Student: The target is a LuxR family transcriptional regulator from Actinomadura, possibly one domain of it.
Target sequence: MTMSPLDPADYKRMLLVLDDVRGAADMARFGDRLRTALAEHFGWTDATVRLQEVTGATDSREDGRLRSVVPLADGSGDRLLIIVPRPGTPRRRTVLELLGRQLAPLARDVARMPARPLLTPRETQVAELVAEGLGNQQIAVRLGITVSTVKKHVSRVLAKSDCDSRVRFVVLWRRLTDFSGD
Starting binder sequence: LRIESPEEFRRYFERLVRLYRGTPEILREYGASREAERENFRSFLEMLEELIEAYREFRRRRR

This is the structural model for those sequences.
């Protein structure tokens, strides 16, 4: 199979994808950001992104879909599996292989991070009250701080949790609490 | 593509170079023509010029 050369837009799209996934708070967020970025910049709207363990549970079916396996290279043997539900062309394969080489260190950095979210004590207090359904004024009263300070903490909590809304954060926080057996 | 800091430019530049350096290996492995290699180099240069212009525009905004 002959690989196709890239055009300038391919390089630009790859740079944008790499920037969109930077700073993800955990591997689930990294995968979600990557899936969204592939849809936005490449139009691959049905891409699947999964963390694949080394145990050989690899899906390698030859169904005409473009596949890429991105090793994390962190000693675990874990891999990031990317499936694009479109026929693989030489250009698309080249894009995914190049992206994979640059995604590996980014994914490794995320995989090595401590448990998420990494909140300060005050941010944790704010996060818990948000999850309980309190509004900013109520949180301000409860913690003895200004509404302006609460808004700043909420913004930081959302950013650290890679959430674009308060509602998404509440859903995320409840899932994390349930998953950890708490 | 928009540049808002020198650090952002450096990050994009380093990534663009790494992407380009990986391409000749892939193209050679599959027997790409000299024309395909020249075309890929031209594409890299065009994207690099776009990145440099974005940085020049950032600097103009700061003046």
Every structure and every binding effect discussed here is computed, not measured. The first variant is R11Q + R15K, both in the binder's helix 1. What were those arginines doing?

Tutor: In the starting design, which serves as the first template, binder Arg11 forms a salt bridge with target Asp19 and packs against target Arg22. Binder Arg15 packs on target Leu18, with its charge also near Arg22. With both substitutions, predicted binding is reduced, so the template stays as it is. Gln11 only grazes Arg22, and Lys15 stays near that arginine but no longer packs on Leu18. Losing the charge that paired with Asp19 probably hurts, though the two changes can't be separated.

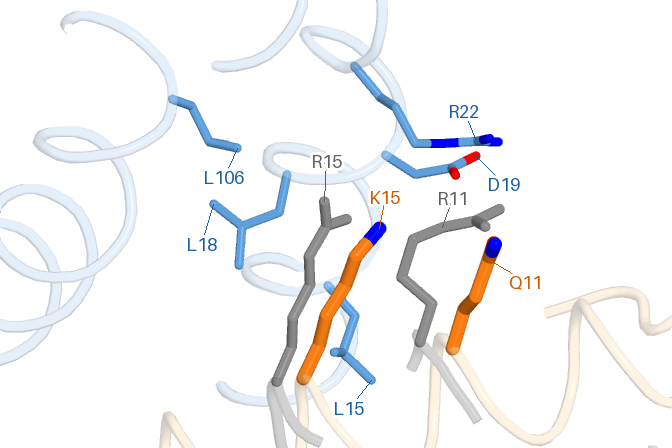
R11Q + R15K in close-up, old side chains gray and new ones orange, with target residues Leu15, Leu18, Asp19, Arg22 and Leu106 in blue. Here and below, any dashes link polar atoms that lie close in one sampled model; the discussion ignores those that don't recur across predictions.

Student: Next is Y20F + M47R, one substitution in each helix. What does the template have there?

Tutor: Binder Tyr20, in helix 1, makes only slight contact with target Tyr11. Binder Met47, in helix 2, packs on target Tyr11, Lys12 and Leu15. The variant brings a large predicted loss: the model no longer places the binder at this site with any confidence, so there are no new contacts to read. A plausible reason is that M47R sets a positive charge where target Lys12 already has one, but Y20F changed too. The template is kept.

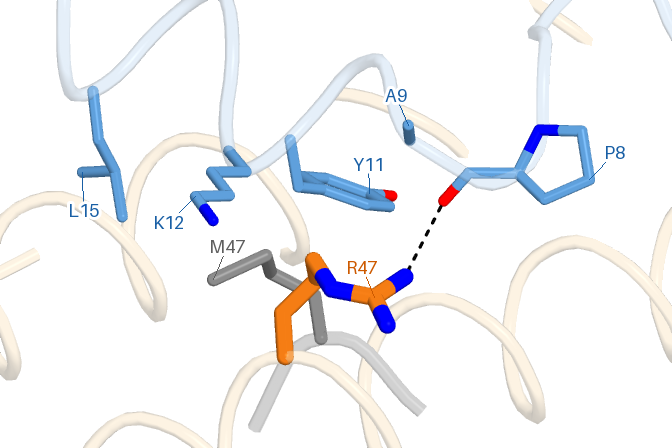
M47R in close-up, with target residues Pro8, Ala9, Tyr11, Lys12 and Leu15.

Student: M47R comes up again, this time as R15T + M47R. Does a different partner matter?

Tutor: The template's Arg15 packs on target Leu18, and Met47 covers Tyr11, Lys12 and Leu15 of the target. Predicted binding is again reduced, though less severely, and the template doesn't change. This time the binder is placed. Thr15 rests on target Leu15, while Arg47 packs on target Pro8, Tyr11 and Lys12 but misses Leu15. Like charges at Arg47 and Lys12 could again be part of the cost, yet R15T may contribute as well.

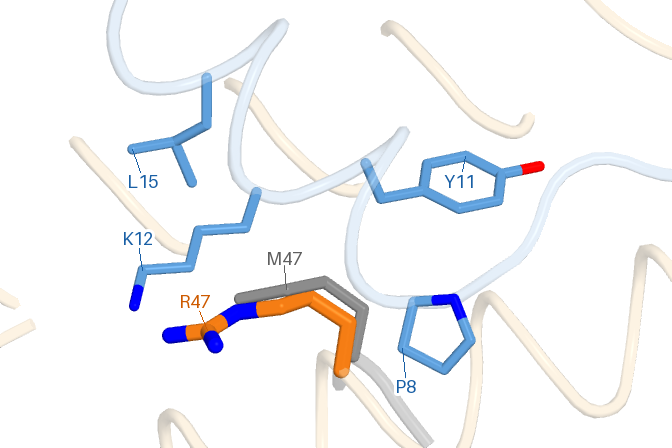
M47R in close-up, with target residues Pro8, Tyr11, Lys12 and Leu15.

Student: Now a single substitution in helix 1, L16F. It swaps one hydrophobic side chain for a bigger one. What does Leu16 touch?

Tutor: Binder Leu16 packs on target Tyr11 and Leu15. Putting phenylalanine there gives a large predicted loss, and the template stands. Phe16 still packs on the same two target residues, and binder Arg15 even gains a hydrogen bond to the backbone of target Leu18. Across in helix 2, however, binder Ser43 and Phe44 both lose their packing on Tyr11. The likely inference is size: the ring seems too bulky for a spot that leucine fills well.

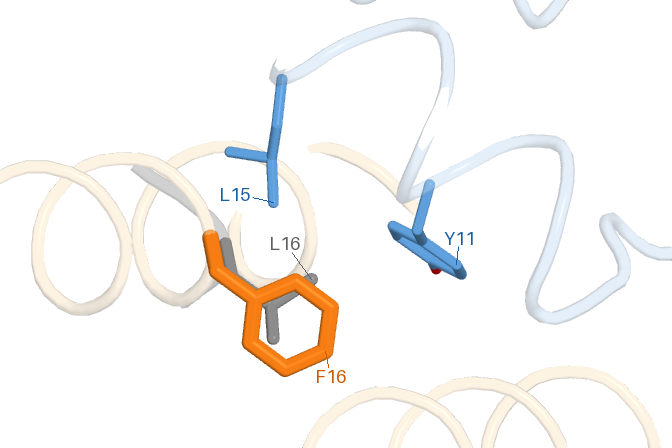
L16F in close-up, with target residues Tyr11 and Leu15.

Student: Y12F removes just one hydroxyl group, also in helix 1. Does that hydroxyl have a job?

Tutor: It appears to. Binder Tyr12 packs on target Leu15 and Asp19 and also hydrogen-bonds to Asp19. Even so, predicted binding is improved without it, and Y12F is carried forward into a new template. Phe12 keeps the packing on both residues and gives up only the hydrogen bond. Perhaps the polar hydroxyl cost more to bury than its bond to Asp19 returned; the contacts alone don't settle it.

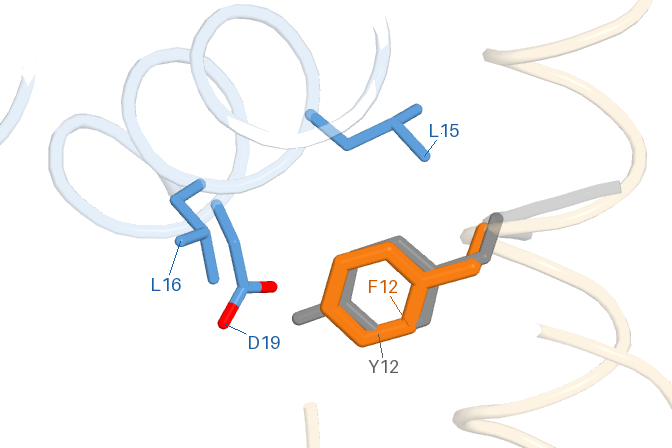
Y12F in close-up, with target residues Leu15, Leu16 and Asp19.

Student: With Phe12 in place, consider Y20R + A36P. What do the template's residues contribute?

Tutor: Binder Tyr20 now packs on target Tyr11, and binder Ala36, in helix 2, packs on target Pro5. The pair of substitutions causes a large predicted loss, with the binder no longer confidently placed, so the template is retained. One inference is that Arg20 gives up an aromatic surface that faced Tyr11. Proline inside a helix is also a risk, and nothing here says which change did the damage.

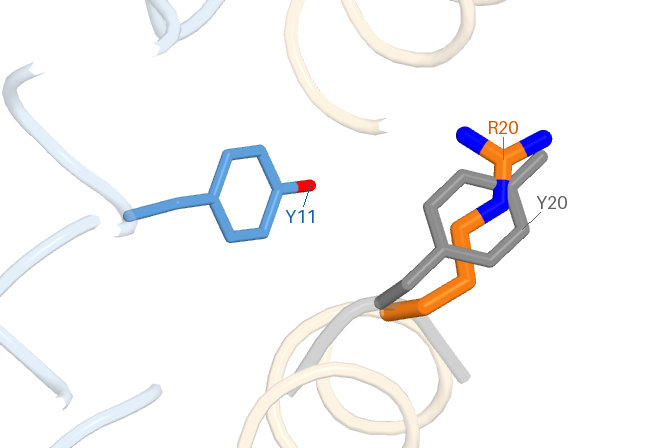
Y20R, with the variant laid onto the earlier design's pose, and target residue Tyr11.

Student: L19E + E46I trades a hydrophobic residue for an acid in helix 1 and does the reverse in helix 2. How busy are those positions?

Tutor: Very unequally. Binder Leu19 packs on six target residues: Tyr11, Met14, Leu15, Leu18, Leu98 and Gln102. Binder Glu46 packs only on target Pro8. Predicted binding falls sharply, confident placement is lost, and the template remains. A charged side chain among so many hydrophobic neighbors is a likely culprit, although E46I is not ruled out.

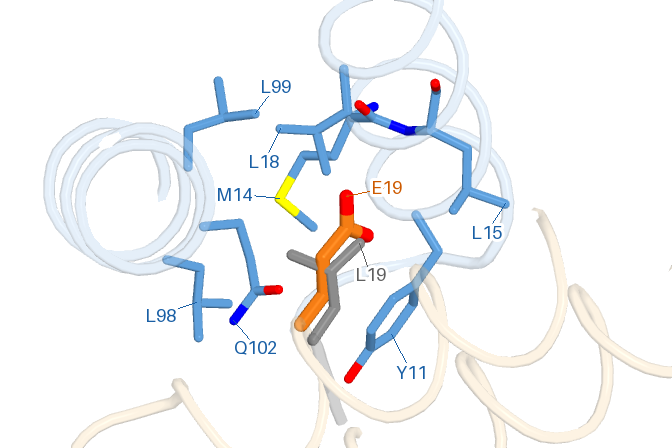
L19E, with the variant laid onto the earlier design's pose, and target residues Tyr11, Met14, Leu15, Leu18, Leu98, Leu99 and Gln102.

Student: L19T tests the same position alone, without a charge. Is threonine enough to hold that surface?

Tutor: The model says no: this is another large predicted loss, and leucine stays in the template. Of Leu19's six target partners, Thr19 keeps only Tyr11 and Met14. Changes spread along the helix too. Binder Tyr20 loses Tyr11, and target Arg101 swaps its salt bridge with binder Glu25 for one with binder Glu29. Threonine is smaller and more polar than leucine, which probably explains why it covers so little of this hydrophobic patch.

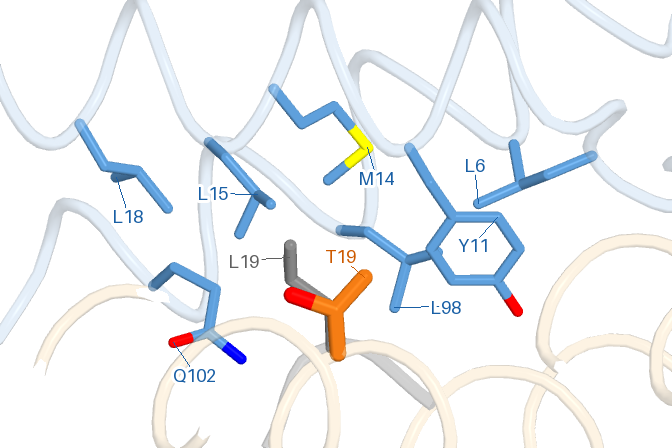
L19T in close-up, with target residues Leu6, Tyr11, Met14, Leu15, Leu18, Leu98 and Gln102.

Student: What about the very first residue, in the loop before helix 1? The variant is L1P.

Tutor: In the template, binder Leu1 touches target Lys12 and Leu16 only lightly. Predicted binding is reduced with proline, so Leu1 stays. Yet Pro1 packs on Lys12 more firmly than leucine did, and binder Glu8 is no longer close to the like-charged Asp19 of the target, which ought to help if anything. The contacts don't explain this result.

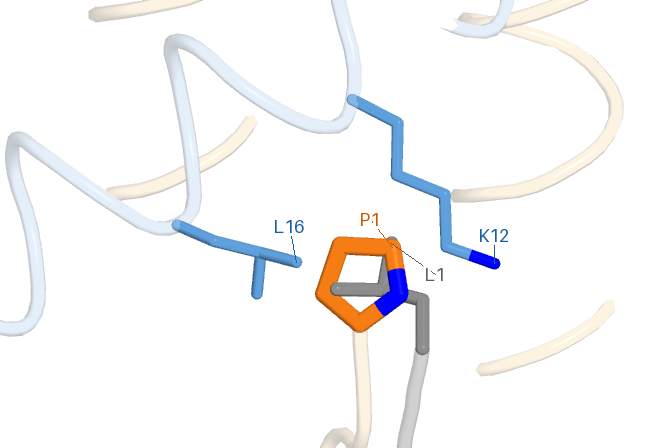
L1P in close-up, with target residues Lys12 and Leu16.

Student: S43P returns to helix 2. What is Ser43 doing there?

Tutor: Its side chain hydrogen-bonds to the backbone of target Leu6, and it packs on target Asp7, Pro8 and Tyr11. The substitution produces a large predicted loss, and serine is kept. Pro43 still packs on all three and adds Leu6, while binder Asn40 picks up a hydrogen bond to the Leu6 backbone. So packing is not what's missing. The likelier loss is serine's own polar group, which proline cannot replace.

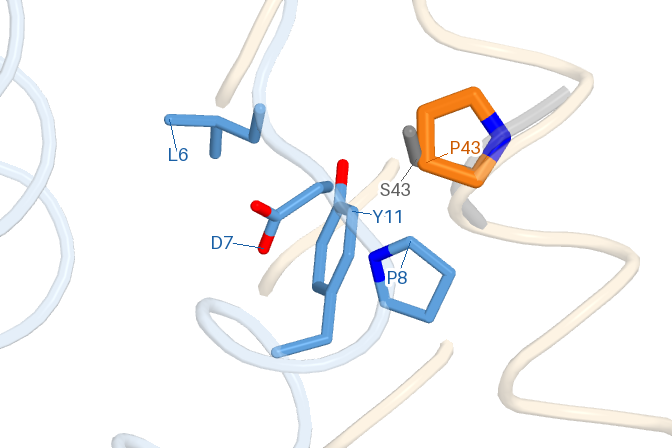
S43P in close-up, with target residues Leu6, Asp7, Pro8 and Tyr11.

Student: R18M + L27F makes two changes in helix 1. What did the old side chains reach?

Tutor: Binder Arg18 packs on target Gln102, and binder Leu27 packs on target Met3. Together the substitutions give a predicted gain, and both pass into the new template, alongside Phe12. Met18 merely brushes Gln102, while Phe27 still packs on Met3. The larger, aromatic Phe27 may offer Met3 a better hydrophobic surface, but the pair was tested as one, so neither change can claim the improvement.

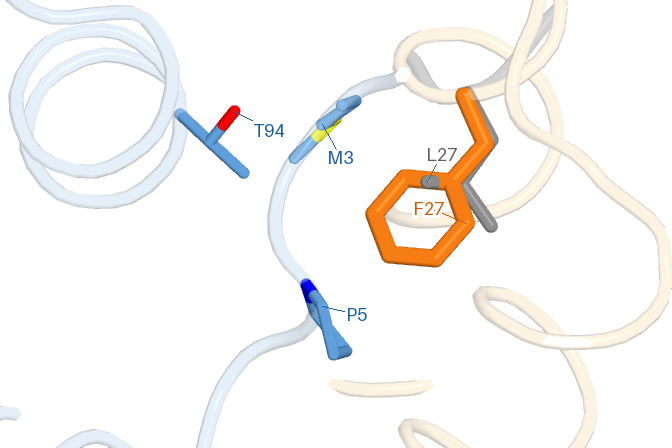
L27F in close-up, with target residues Met3, Pro5 and Thr94.

Student: Position 19 again, now L19M. Methionine is hydrophobic and about as large as leucine, so is it a fair replacement?

Tutor: Not by the model's account. Predicted binding is reduced, though not as drastically as with threonine, and the template keeps Leu19. Met19 holds on to target Tyr11, Met14, Leu15 and Leu18 but loses Leu98 and Gln102. Nearby, binder Tyr20 drops its packing on Tyr11, and binder Met47 loses Leu15. Hydrophobic character alone seems not to suffice here; leucine's shape appears to fit better.

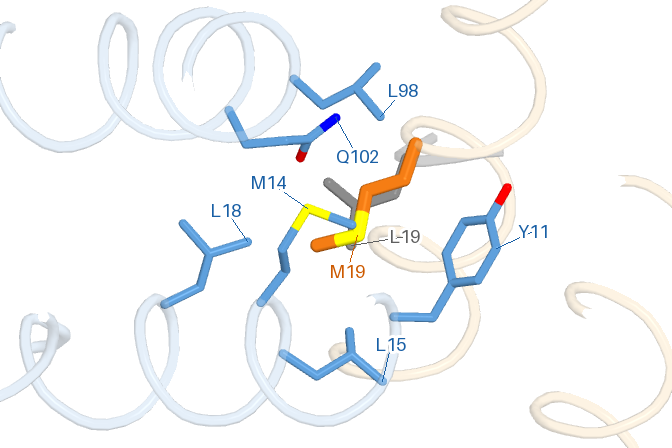
L19M in close-up, with target residues Tyr11, Met14, Leu15, Leu18, Leu98 and Gln102.

Student: M18R + I26L restores the original arginine at 18 and swaps one hydrophobic residue for another at 26. What's at stake?

Tutor: Binder Met18 barely meets target Gln102, whereas binder Ile26 packs on target Thr94, Glu97, Leu98 and Arg101. Predicted binding is unchanged, and the template is not replaced. Arg18 packs on Gln102 again, and Leu26 keeps all four of Ile26's partners. Leucine and isoleucine are alike in size and polarity, which fits the flat result, though two small opposing effects could also cancel.

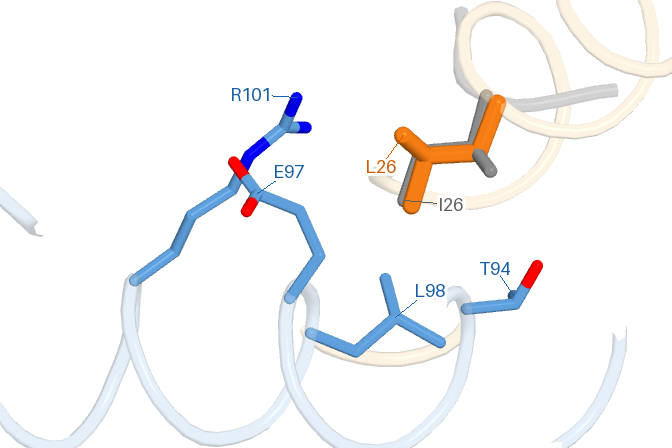
I26L in close-up, with target residues Thr94, Glu97, Leu98 and Arg101.

Student: Y20H + E25Q: one aromatic ring for another, and an acid for its neutral counterpart. What do they replace?

Tutor: Binder Tyr20 packs on target Tyr11, and binder Glu25 forms a salt bridge with target Arg101. The variant shows a predicted loss, and the template holds. His20 gains a hydrogen bond to Tyr11, but Gln25 only skims Arg101. In helix 2, binder Met47 loses Leu15 and binder Glu50 no longer packs on Lys12. Removing the charge opposite Arg101 is a reasonable suspect, with Y20H not excluded.

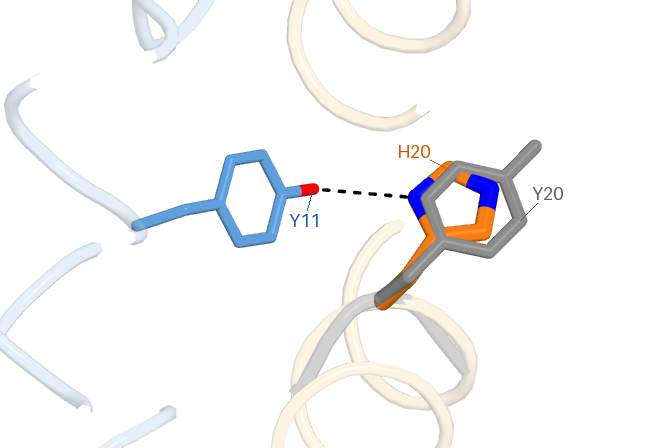
Y20H in close-up, with target residue Tyr11.

Student: L16F gets a second trial, now that the template carries Phe12, Met18 and Phe27. Does the new background accommodate it?

Tutor: Leu16 still packs on target Tyr11 and Leu15, and replacing it again brings a large predicted loss. The template is unchanged. Phe16 keeps target Leu15 but not Tyr11, and binder Leu19 loses both Tyr11 and Leu98. New contacts appear, including Phe12 on target Leu16 and Phe27 on target Ser4, without making up the deficit. Excess size remains the simplest inference.

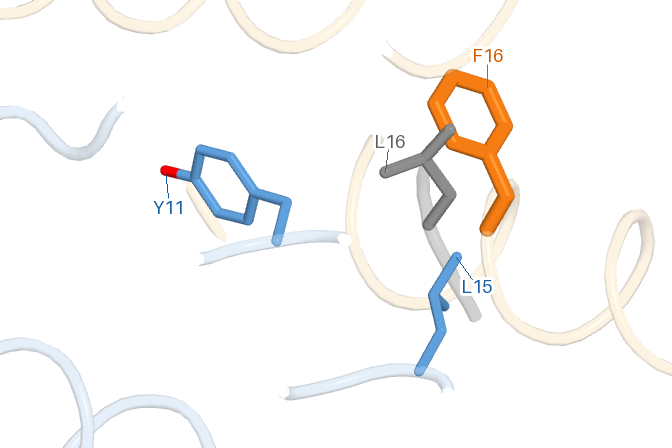
L16F in close-up, with target residues Tyr11 and Leu15.

Student: L1I is a gentler change at the first position. What happens there?

Tutor: Binder Leu1 packs on target Leu16 in this template. With isoleucine, predicted binding is about the same, so leucine is kept. Ile1 shifts its packing to target Lys12 and Leu15. The two side chains match in size and polarity, which probably makes them interchangeable at this edge.

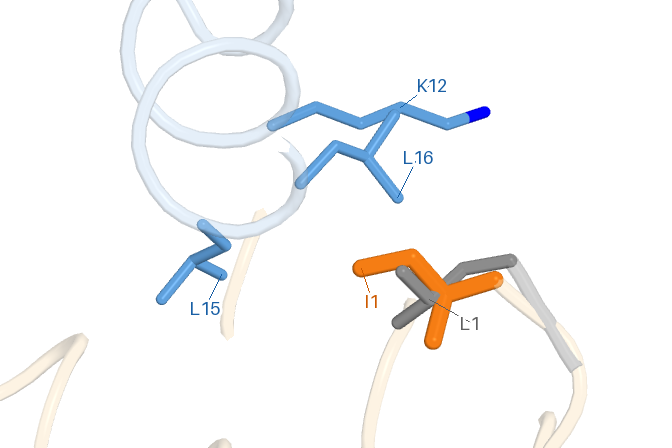
L1I in close-up, with target residues Lys12, Leu15 and Leu16.

Student: L1Y + Y30D puts an aromatic residue at position 1 and removes one from the far end of helix 1. What did Tyr30 hold?

Tutor: Binder Tyr30 packs on target Met3 and Arg93, while Leu1 packs on target Leu16. Predicted binding is reduced, and neither substitution is adopted. Asp30 still packs on Met3 but loses Arg93; Tyr1 packs on Lys12 instead of Leu16. Aspartate is smaller and has no aromatic ring, so it probably covers less surface, but L1Y could share the blame.

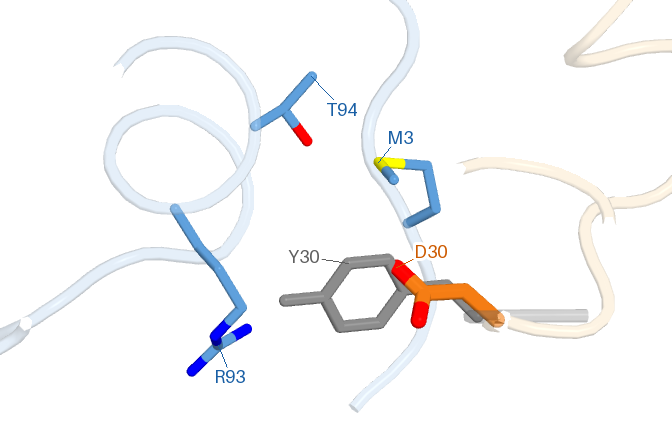
Y30D in close-up, with target residues Met3, Arg93 and Thr94.

Student: E29N + A36E removes an acid from helix 1 and adds one to helix 2. Is either position important?

Tutor: Binder Glu29 sits near the like-charged Glu97 of the target, and binder Ala36 lightly touches target Met3 and Pro5. Predicted binding is essentially level, so the template stays. Asn29 has no steady target contact, and Glu36 packs on Pro5. Relieving the repulsion at Glu97 might have been expected to help, but no net benefit appears, perhaps because both positions matter little.

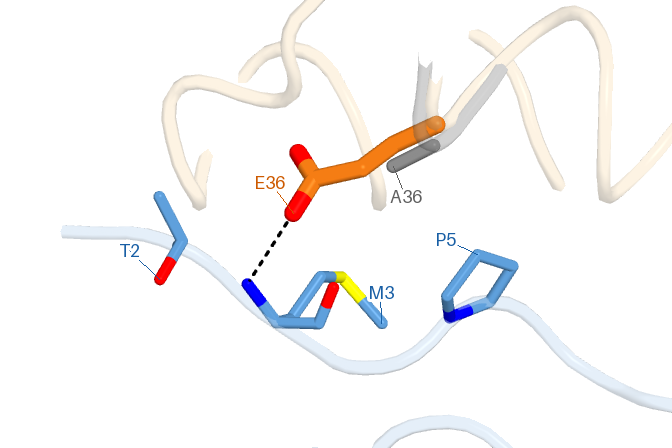
A36E in close-up, with target residues Thr2, Met3 and Pro5.

Student: So which design is the overall best?

Tutor: The template that carries Y12F, R18M and L27F, whose predicted binding is far better than the starting design's.
Final binder sequence: LRIESPEEFRRFFERLVMLYRGTPEIFREYGASREAERENFRSFLEMLEELIEAYREFRRRRR

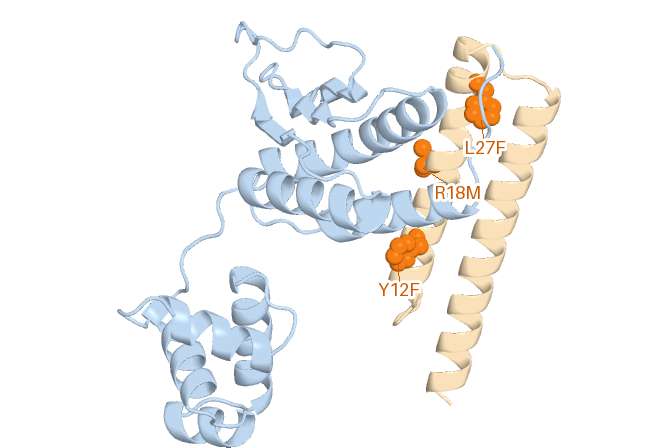
The whole final complex, target pale blue and binder pale orange, with the side chains that differ from the start as orange spheres.

Student: What does this target want from a binder?

Tutor: The predictions favor a hydrophobic core in helix 1. Position 19 needs leucine, since methionine, threonine and, in a pair, glutamate all lose ground. Position 16 wants leucine rather than the bulkier phenylalanine, and position 12 prefers phenylalanine to tyrosine. Position 26 seems to accept either isoleucine or leucine, and phenylalanine at 27 belongs to a favorable pair.

Around that core, charge and polarity have specific places. Arg11 facing target Asp19 and Glu25 facing target Arg101 look worth keeping, though both were tested only in combinations. In helix 2, Ser43 should stay, and Met47 looks better than arginine beside target Lys12, again judging from pairs. Tyr20 and Tyr30 are also best left alone, with the same caution. Position 1 tolerates isoleucine but not proline, while 29 and 36 look permissive. What to avoid is charge or lost bulk at 19, extra bulk at 16, and proline at 43.